# Shaping a helical minibinder against a peptidase C39 protein

The target is a bacterial peptidase C39 domain-containing protein.

Target sequence: MSLKYYPQETEYSCGPAAMRIALSGLKIEKSEEELIKLLNTSAKHGTYFQDFILLTKKLKLSYISEANSSISNLTNLLKNKYIIIICYYSKKEQCDHFSVVKKMDKENIYFSDPWFGQNHKYSLSYFQTIWRNIGRPNPAKKWFLAIKK

Starting binder sequence: DRRAREAALAELNALEDRLNDILSDIEERYDDRMTDEQRGSFRRNHRAVALLVSELRKTGSSDFSLLRFEIRRFAAFRAYLQQ

In silico complex, binder last:
């Protein structure tokens, strides 16, 4: 399954934009504007983890979502054809940021990233230092949502 | 023709790989050497070049002059941060 790339359209819509990219890999097309509404996204709070889950259920998708996960778990989910949304903290943006995992190798994790580009990458060691969410009400480390049809 | 589009895409992919290596290196190793102003500029420039790559891919362009300039500019910035 290939992901279609859609850059995010606003400064606060990385959640809806990441979901748009992820759903395109399942051949579900929605606009960012539609997903802002469905995910209850706003400039004040961005997108809550639970709103991703609620939308996933509404769309009747198979899913797994956990906090305190691991790189090996992400590797296994990719092997099993899940499309994965993660949340990491961007120090330079000083905010939580949602992105879509594209692939992983022994050294790096690659993203279809709604802000930084469709082949954005970090080393695995660096990613593990930023793989967290500071935002309320969902302070969590190493969170993901994995979806498939 | 198809061969020309395939060659342009391959070159774009190679340029993007080099770009992303430089960008990740700057963020991962030299973030603490940037002033707040430099960090803000880096963020904006990273976004701008990500959009440039996306547009080049969407249009199938073979004109990579601006992308090569941006890669060189980021490489020069990395060298400055290395001292």
């Amino acid at each position: 399954m290939s992901l279609k790339y859609y850059p995010q359209e606003t400064e606060y819509s990385c959640g809806p934009a990441a979901m748009r990219i992820a759903l395109s890999g399942l051949k579900i097309e929605k606009s960012e504007e539609e997903l802002i509404k469905l995910l209850n996204t706003s400039a004040k709070h961005g997108t809550y983890f639970q709103d991703f889950i609620l939308l996933t259920k509404k769309l009747k998708l198979s899913y797994i979502s956990e906090a305190n996960s691991s790189i090996s778990n992400l590797t296994n989910l990719l092997k099993n054809k899940y499309i994965i949304i993660i949340c990491y903290y961007s120090k330079k943006e000083q905010c939580d940021h949602f992105s879509v995992v594209k692939k992983m190798d022994k050294e790096n994790i690659y993203f279809s990233d709604p802000w930084f580009g469709q082949n954005h990458k970090y080393s695995l060691s660096y990613f593990q230092t930023i793989w967290r969410n500071i935002g309320r009400p969902n302070p969590a480390k190493k969170w993901f949502l994995a979806i498939k049809k | 023709d198809r061969r020309a589009r395939e060659a342009a895409l391959a070159e774009l992919n190679a340029l993007e790989d080099r770009l992303n290596d430089i960008l990740s290196d700057i963020e991962e190793r030299y973030d603490d050497r940037m002033t707040d102003e430099q960090r803000g500029s880096f963020r904006r420039n990273h976004r701008a070049v990500a959009l440039l790559v996306s547009e080049l891919r969407k249009t199938g362009s073979s004109d990579f002059s601006l992308l090569r300039f941006e890669i060189r500019r980021f490489a020069a910035f990395r060298a400055y941060l290395q001292q």

Every structure and binding effect described here is a computer prediction, not a measurement.

## The binder's outer surface

The first step mutates Ser65 to Ala in binder helix 3, where the serine has no lasting contact with the target. Computed binding is essentially unchanged. Ala65 makes no lasting contact either, which probably explains the result, although binder Arg39 loses its packing against target Lys92. The starting design remains the parent sequence, meaning the best design so far, on which each step builds.

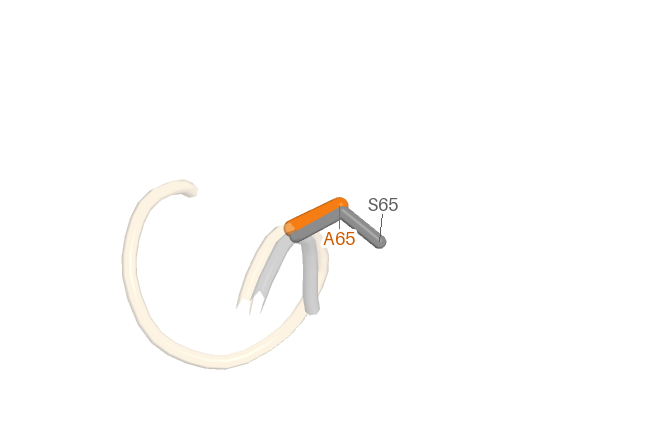
Binder Ser65 to Ala, with the old side chain gray and the new one orange; target residues, blue in close-ups, are too distant to appear. Here and below, any dashes link polar atoms that lie close in one sampled model; the discussion ignores those that don't recur across predictions.

Next comes Arg29 to Lys in helix 1, another position without a regular target partner. The variant scores level with the parent sequence and is set aside. Lysine preserves the charge and stays out of the interface, and binder Arg39 again leaves target Lys92 at no evident cost.

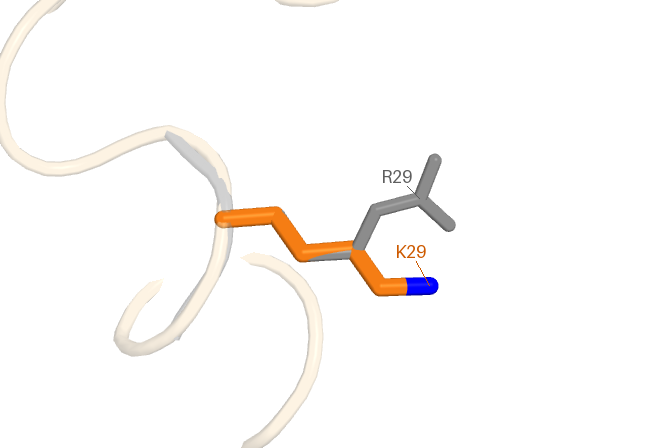
Binder Arg29 to Lys, with no target residue near enough to draw.

## The target loops around Trp115 and Lys92

Arg47 to Leu replaces a helix 2 side chain that lies against target Trp115 and hydrogen-bonds to the backbone of target Gln8, Pro114 and Trp115. Computed binding goes down sharply, so the arginine stays. Leu47 still touches Trp115, but its hydrocarbon side chain cannot donate hydrogen bonds. The likely lesson is that packing alone cannot replace a polar anchor to the target's backbone.

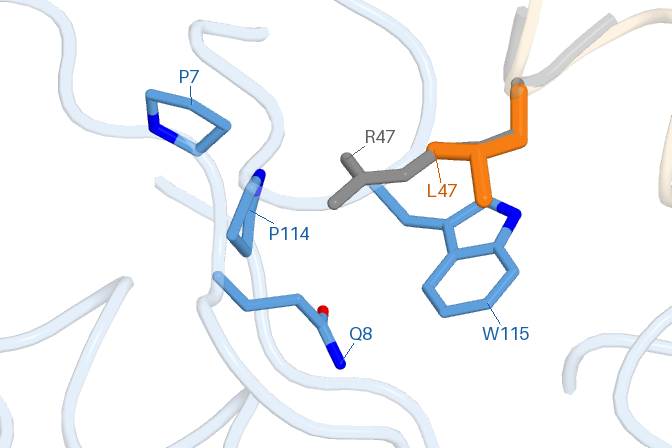
Binder Arg47 to Leu, with target Pro7, Gln8, Pro114 and Trp115.

One helical turn away, Arg43 to Leu replaces a residue that forms salt bridges with target Glu11 and Glu93 and rests against Glu93 and Trp115. This variant is predicted to bind more tightly and becomes the parent sequence. Leu43 nestles among target Lys92, Glu93 and Phe116, while binder Glu27 gains packing with target Lys92 and loses a hydrogen bond to Tyr126. Surface salt bridges compete with water, so covering an aromatic ring and the carbon stems of charged residues may be worth more here.

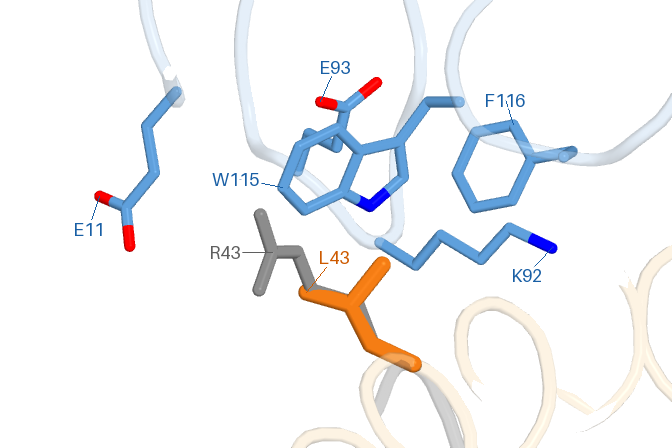
Binder Arg43 to Leu, with target Glu11, Lys92, Glu93, Trp115 and Phe116.

In helix 1, Asp31 to Phe changes a residue that only grazes target Lys91. Computed binding goes up, and Phe31 is carried forward. The ring lies against target Lys91 and Lys92, and binder Glu27 recovers its hydrogen bond to target Tyr126, though some contacts from helix 2 are lost. Lysine has a long hydrocarbon stem beneath its charge, which plausibly suits a nonpolar partner better than a short carboxylate that hardly reaches it.

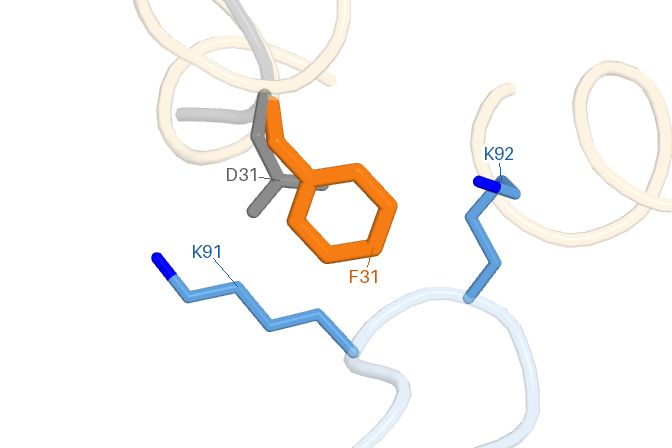
Binder Asp31 to Phe, with target Lys91 and Lys92.

Leu43 to Trp enlarges the side chain that sits among target Lys92, Glu93 and Phe116. Predicted binding holds about steady, and the parent sequence keeps leucine. Trp43 retains those partners and adds target Glu11 and Trp115, with a hydrogen bond from its own backbone to the latter. However, binder Arg47 loses its bond to the Trp115 backbone, and binder His46 trades packing for a hydrogen bond at target Lys92. Gains and losses may simply cancel.

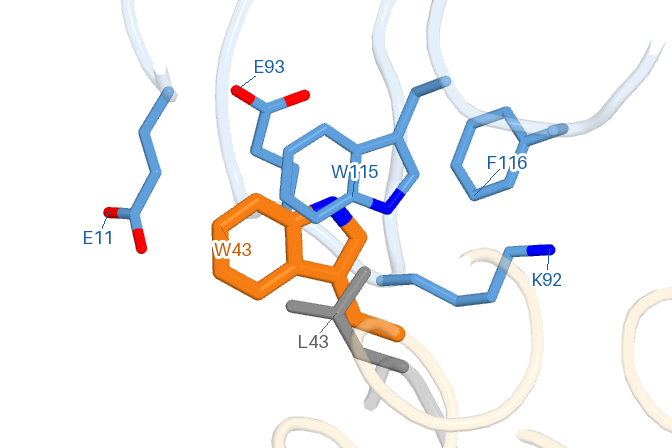
Binder Leu43 to Trp, with target Glu11, Lys92, Glu93, Trp115 and Phe116.

## Across the target segment from Trp115 to Tyr126

This step combines Glu28 to Arg, Leu43 to Met and Arg47 to Met. Binder Glu28 hydrogen-bonds to the side chain and backbone of target Ser123 and lies against Tyr122 and Tyr126, while binder Leu43 covers the Phe116 patch and Arg47 holds the target's backbone. The variant scores far below the parent sequence and is dropped. No reliable binding arrangement emerges, so its contacts cannot be read. Losing Arg47 is already costly alone, and the charge reversal at 28 may add to that.

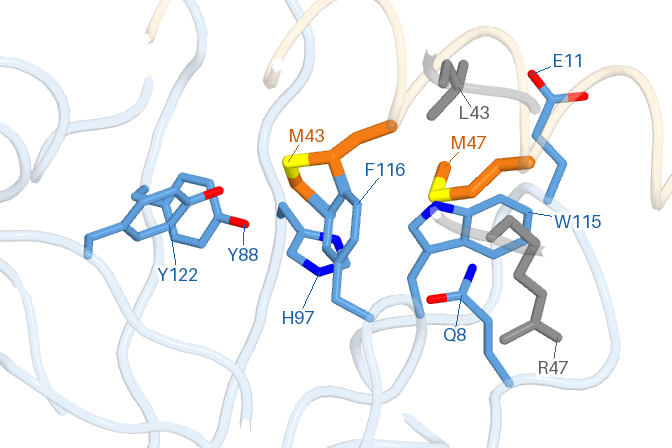
Binder Leu43 to Met and Arg47 to Met, with target residues including Gln8, Glu11, Trp115 and Phe116.

Another combination is Glu16 to Lys, Phe31 to Asp and Arg47 to Ala. The old residues respectively hydrogen-bond to target Asn119, cover Lys91 and Lys92, and anchor the backbone around Trp115. Computed binding falls steeply, and the mutations are discarded. The binder cannot be placed with confidence. Undoing the gain at 31 while removing the arginine probably suffices to explain this, leaving the effect of Lys16 unknown.

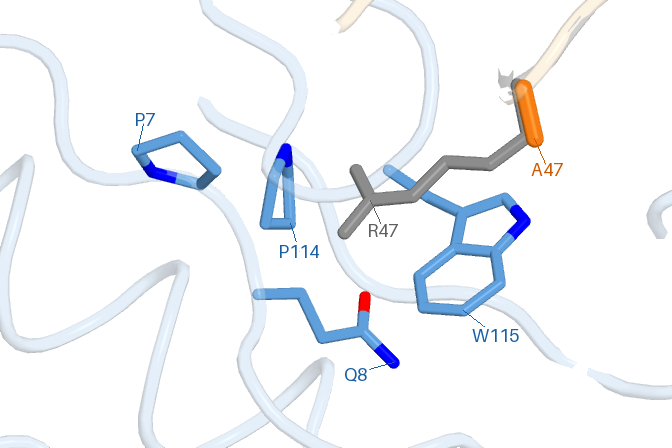
Binder Arg47 to Ala, overlaid on the earlier design's pose, with target Pro7, Gln8, Pro114 and Trp115.

Glu27 to Lys, Glu28 to Lys and Leu43 to Ile come together. Binder Glu27 forms a salt bridge with target Lys92 and hydrogen-bonds to Tyr122 and Tyr126; the other two positions meet target Ser123 and the Phe116 patch. The variant is predicted to bind much more weakly and is not kept. Its position on the target is uncertain, even with Arg47 present. Lysine cannot accept hydrogen bonds as glutamate does and may repel target Lys92, although the isoleucine could also contribute.

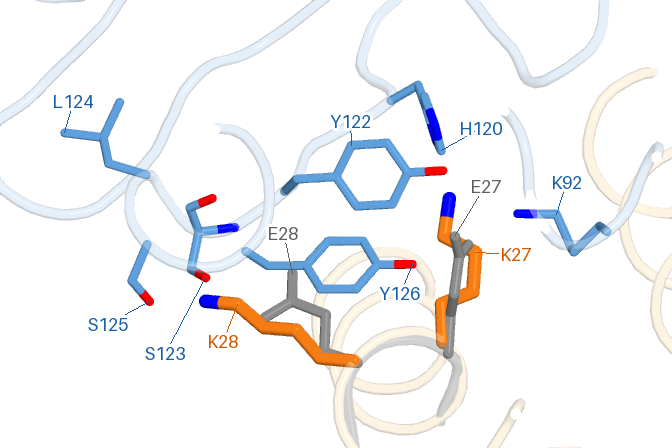
Binder Glu27 to Lys and Glu28 to Lys, overlaid on the earlier design's pose, with target residues including Lys92, Tyr122, Ser123 and Tyr126.

His46 to Gln alters a helix 2 residue whose ring rests against target Lys92 and Phe116. The result scores below the parent sequence, which retains histidine. Gln46 still touches Phe116 but meets Lys92 through a hydrogen bond instead of packing. This suggests that a flat ring against the lysine is worth more than a flexible polar link.

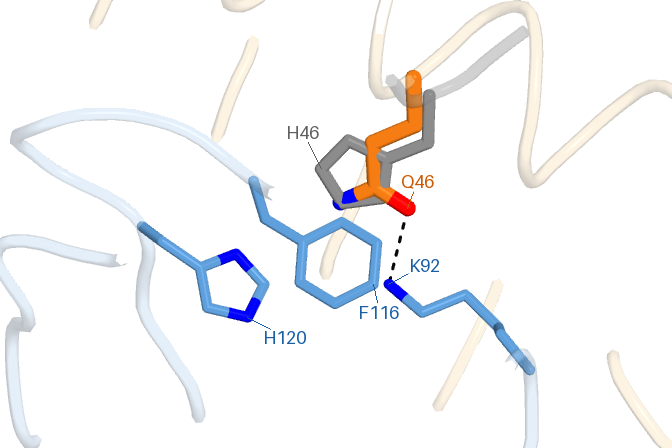
Binder His46 to Gln, with target Lys92, Phe116 and His120.

The next step joins Glu16 to Pro, Ala50 to Val and Arg57 to Leu, at positions touching target Asn119, Phe116 and Gln118 respectively. Predicted binding is far worse, and none is retained. Pro16 scarcely reaches Asn119, Val50 touches both Phe116 and Gly117, and Leu57 stays against Gln118. Proline is a reasonable suspect, since it gives up the hydrogen bond and tends to disrupt helices, but crowding by valine or the loss of Arg57 cannot be excluded.

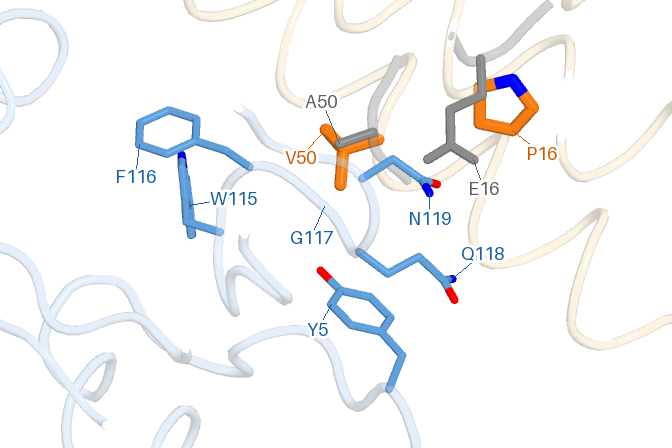
Binder Ala50 to Val and Glu16 to Pro, with target residues including Phe116, Gly117, Gln118 and Asn119.

## The flanks and center of the interface

Phe31 to Met, Val53 to Ile and Ser54 to His are made together. Phe31 covers target Lys91 and Lys92, Val53 has no persistent partner, and Ser54 just brushes target Tyr5 and Pro7. The variant is predicted to bind better, and all three mutations enter the parent sequence. His54 now lies against Tyr5 and Pro7, Met31 keeps only Lys92, and Ile53 remains outside the interface. Binder Arg39 also gains contacts with target Lys92 and Gln94, while binder Glu27 lets go of Tyr126. The histidine's longer reach is a plausible benefit, but no mutation is tested alone.

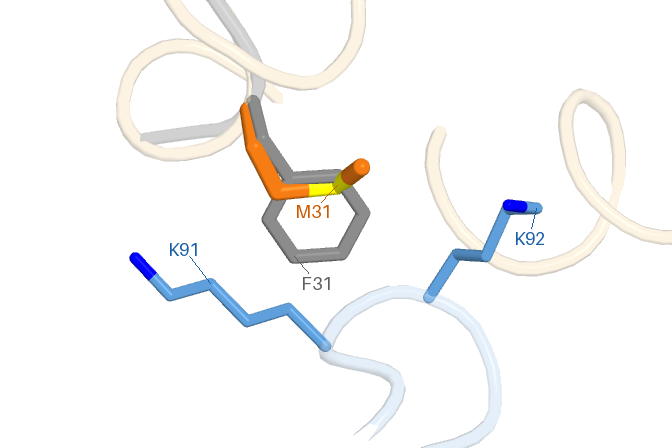
Binder Phe31 to Met, with target Lys91 and Lys92.

Along helix 2, His46 to Asp, Arg47 to Ile and Arg57 to Asn replace the partners of target Lys92 and Phe116, of the backbone around Trp115, and of Gln118. Computed binding goes down by a wide margin, so the parent sequence stands. The binder shifts on the target, and none of the new residues finds a stable contact. This fits the separate losses seen at 46 and 47.

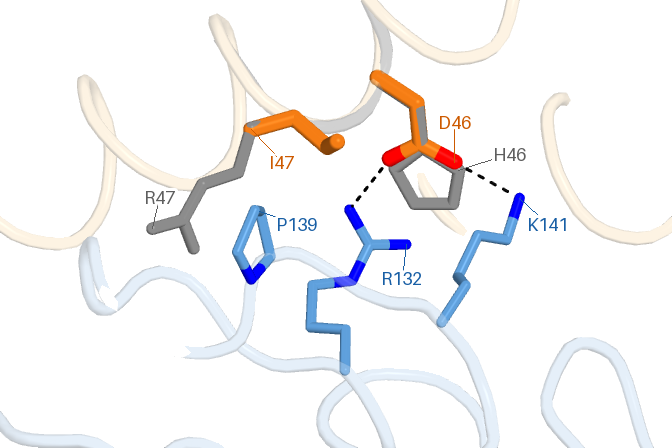
Binder Arg47 to Ile and His46 to Asp, with the old binder overlaid on the new pose beside target Arg132, Pro139 and Lys141.

Glu28 to Asp shortens the side chain that hydrogen-bonds to target Ser123 and lies against Tyr122 and Tyr126. The variant is predicted to bind far more weakly and is rejected. No dependable complex is obtained. Because the charge is unchanged, reach is the likely issue: with one methylene fewer, the carboxylate may fall short of Ser123.

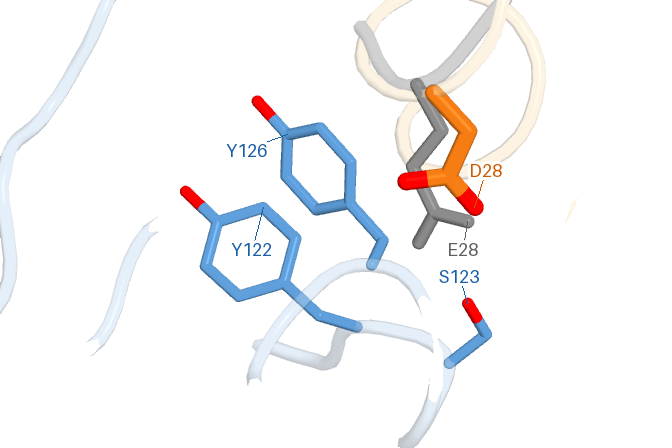
Binder Glu28 to Asp, overlaid on the earlier design's pose, with target Tyr122, Ser123 and Tyr126.

Arg39 to Glu, Arg47 to Trp and His54 to Tyr span helix 2. Arg39 hydrogen-bonds to target Gln94 and the Lys92 backbone, Arg47 holds the backbone around target Trp115, and His54 covers target Tyr5 and Pro7. This combination scores far below the parent sequence and is left behind. Its binding geometry is unresolved. Tryptophan probably cannot reproduce the arginine's hydrogen bonds, and the effects of the other mutations cannot be separated.

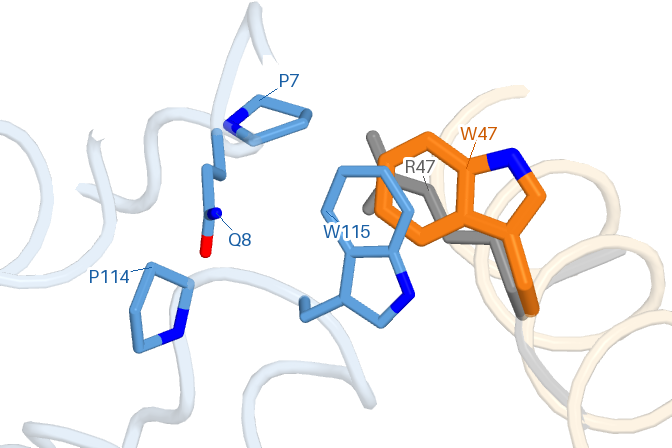
Binder Arg47 to Trp, overlaid on the earlier design's pose, with target Pro7, Gln8, Pro114 and Trp115.

Ser24 to Thr, Arg39 to Lys and Phe42 to Tyr each introduce a chemical relative. Ser24 touches target Lys121, Arg39 engages target Lys92 and Gln94, and Phe42 also leans on Lys92. Computed binding drops greatly, and the parent sequence is unchanged. There is no trustworthy structure whose contacts could explain why, but conservative substitutions are evidently not always harmless together.

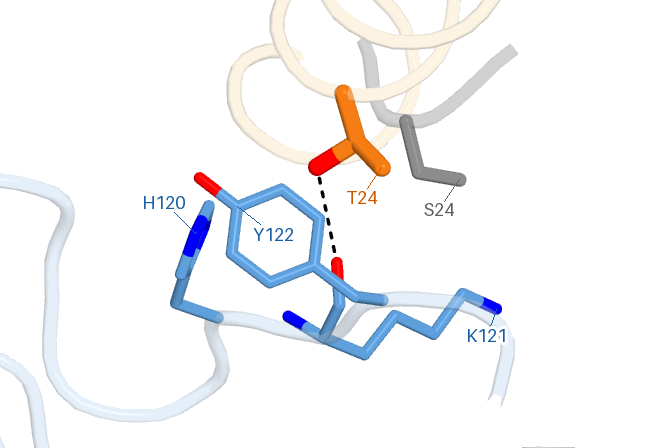
Binder Ser24 to Thr, with target His120, Lys121 and Tyr122.

## The interface as a whole

The best design carries Asp31 to Met, Arg43 to Leu, Val53 to Ile and Ser54 to His. It is predicted to bind far better than the start, with a confidently modelled interface.

Final binder sequence: DRRAREAALAELNALEDRLNDILSDIEERYMDRMTDEQRGSFLRNHRAVALLIHELRKTGSSDFSLLRFEIRRFAAFRAYLQQ

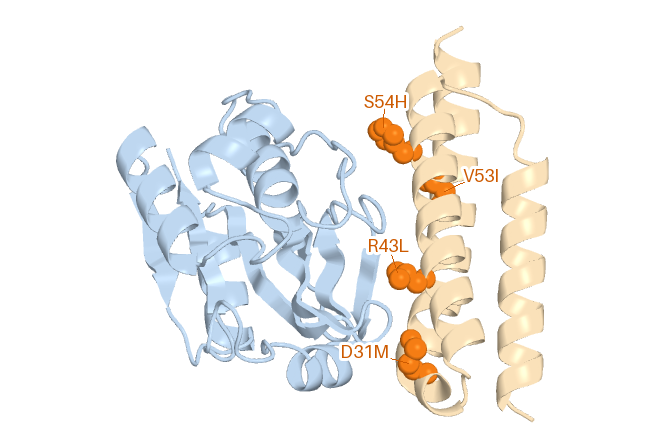
The final complex, with the target pale blue, the binder pale orange and side chains that differ from the start as orange spheres.

The predictions favor a binder with two polar anchors: Arg47 against the backbone of target Gln8, Pro114 and Trp115, and Glu28, with its full reach, against target Ser123. Around target Lys92 and Phe116 they favor packing, supplied by leucine at binder position 43 (tryptophan adds no benefit), histidine at 46 and a sizeable nonpolar residue at 31. Binder Glu27, Arg39 and His54 also belong to the favored interface, though they are only varied alongside other positions.

The predictions argue against replacing Arg47, shortening Glu28 or exchanging His46 for glutamine. With less certainty, they also disfavor positive charges at binder positions 27 and 28 and a proline at 16.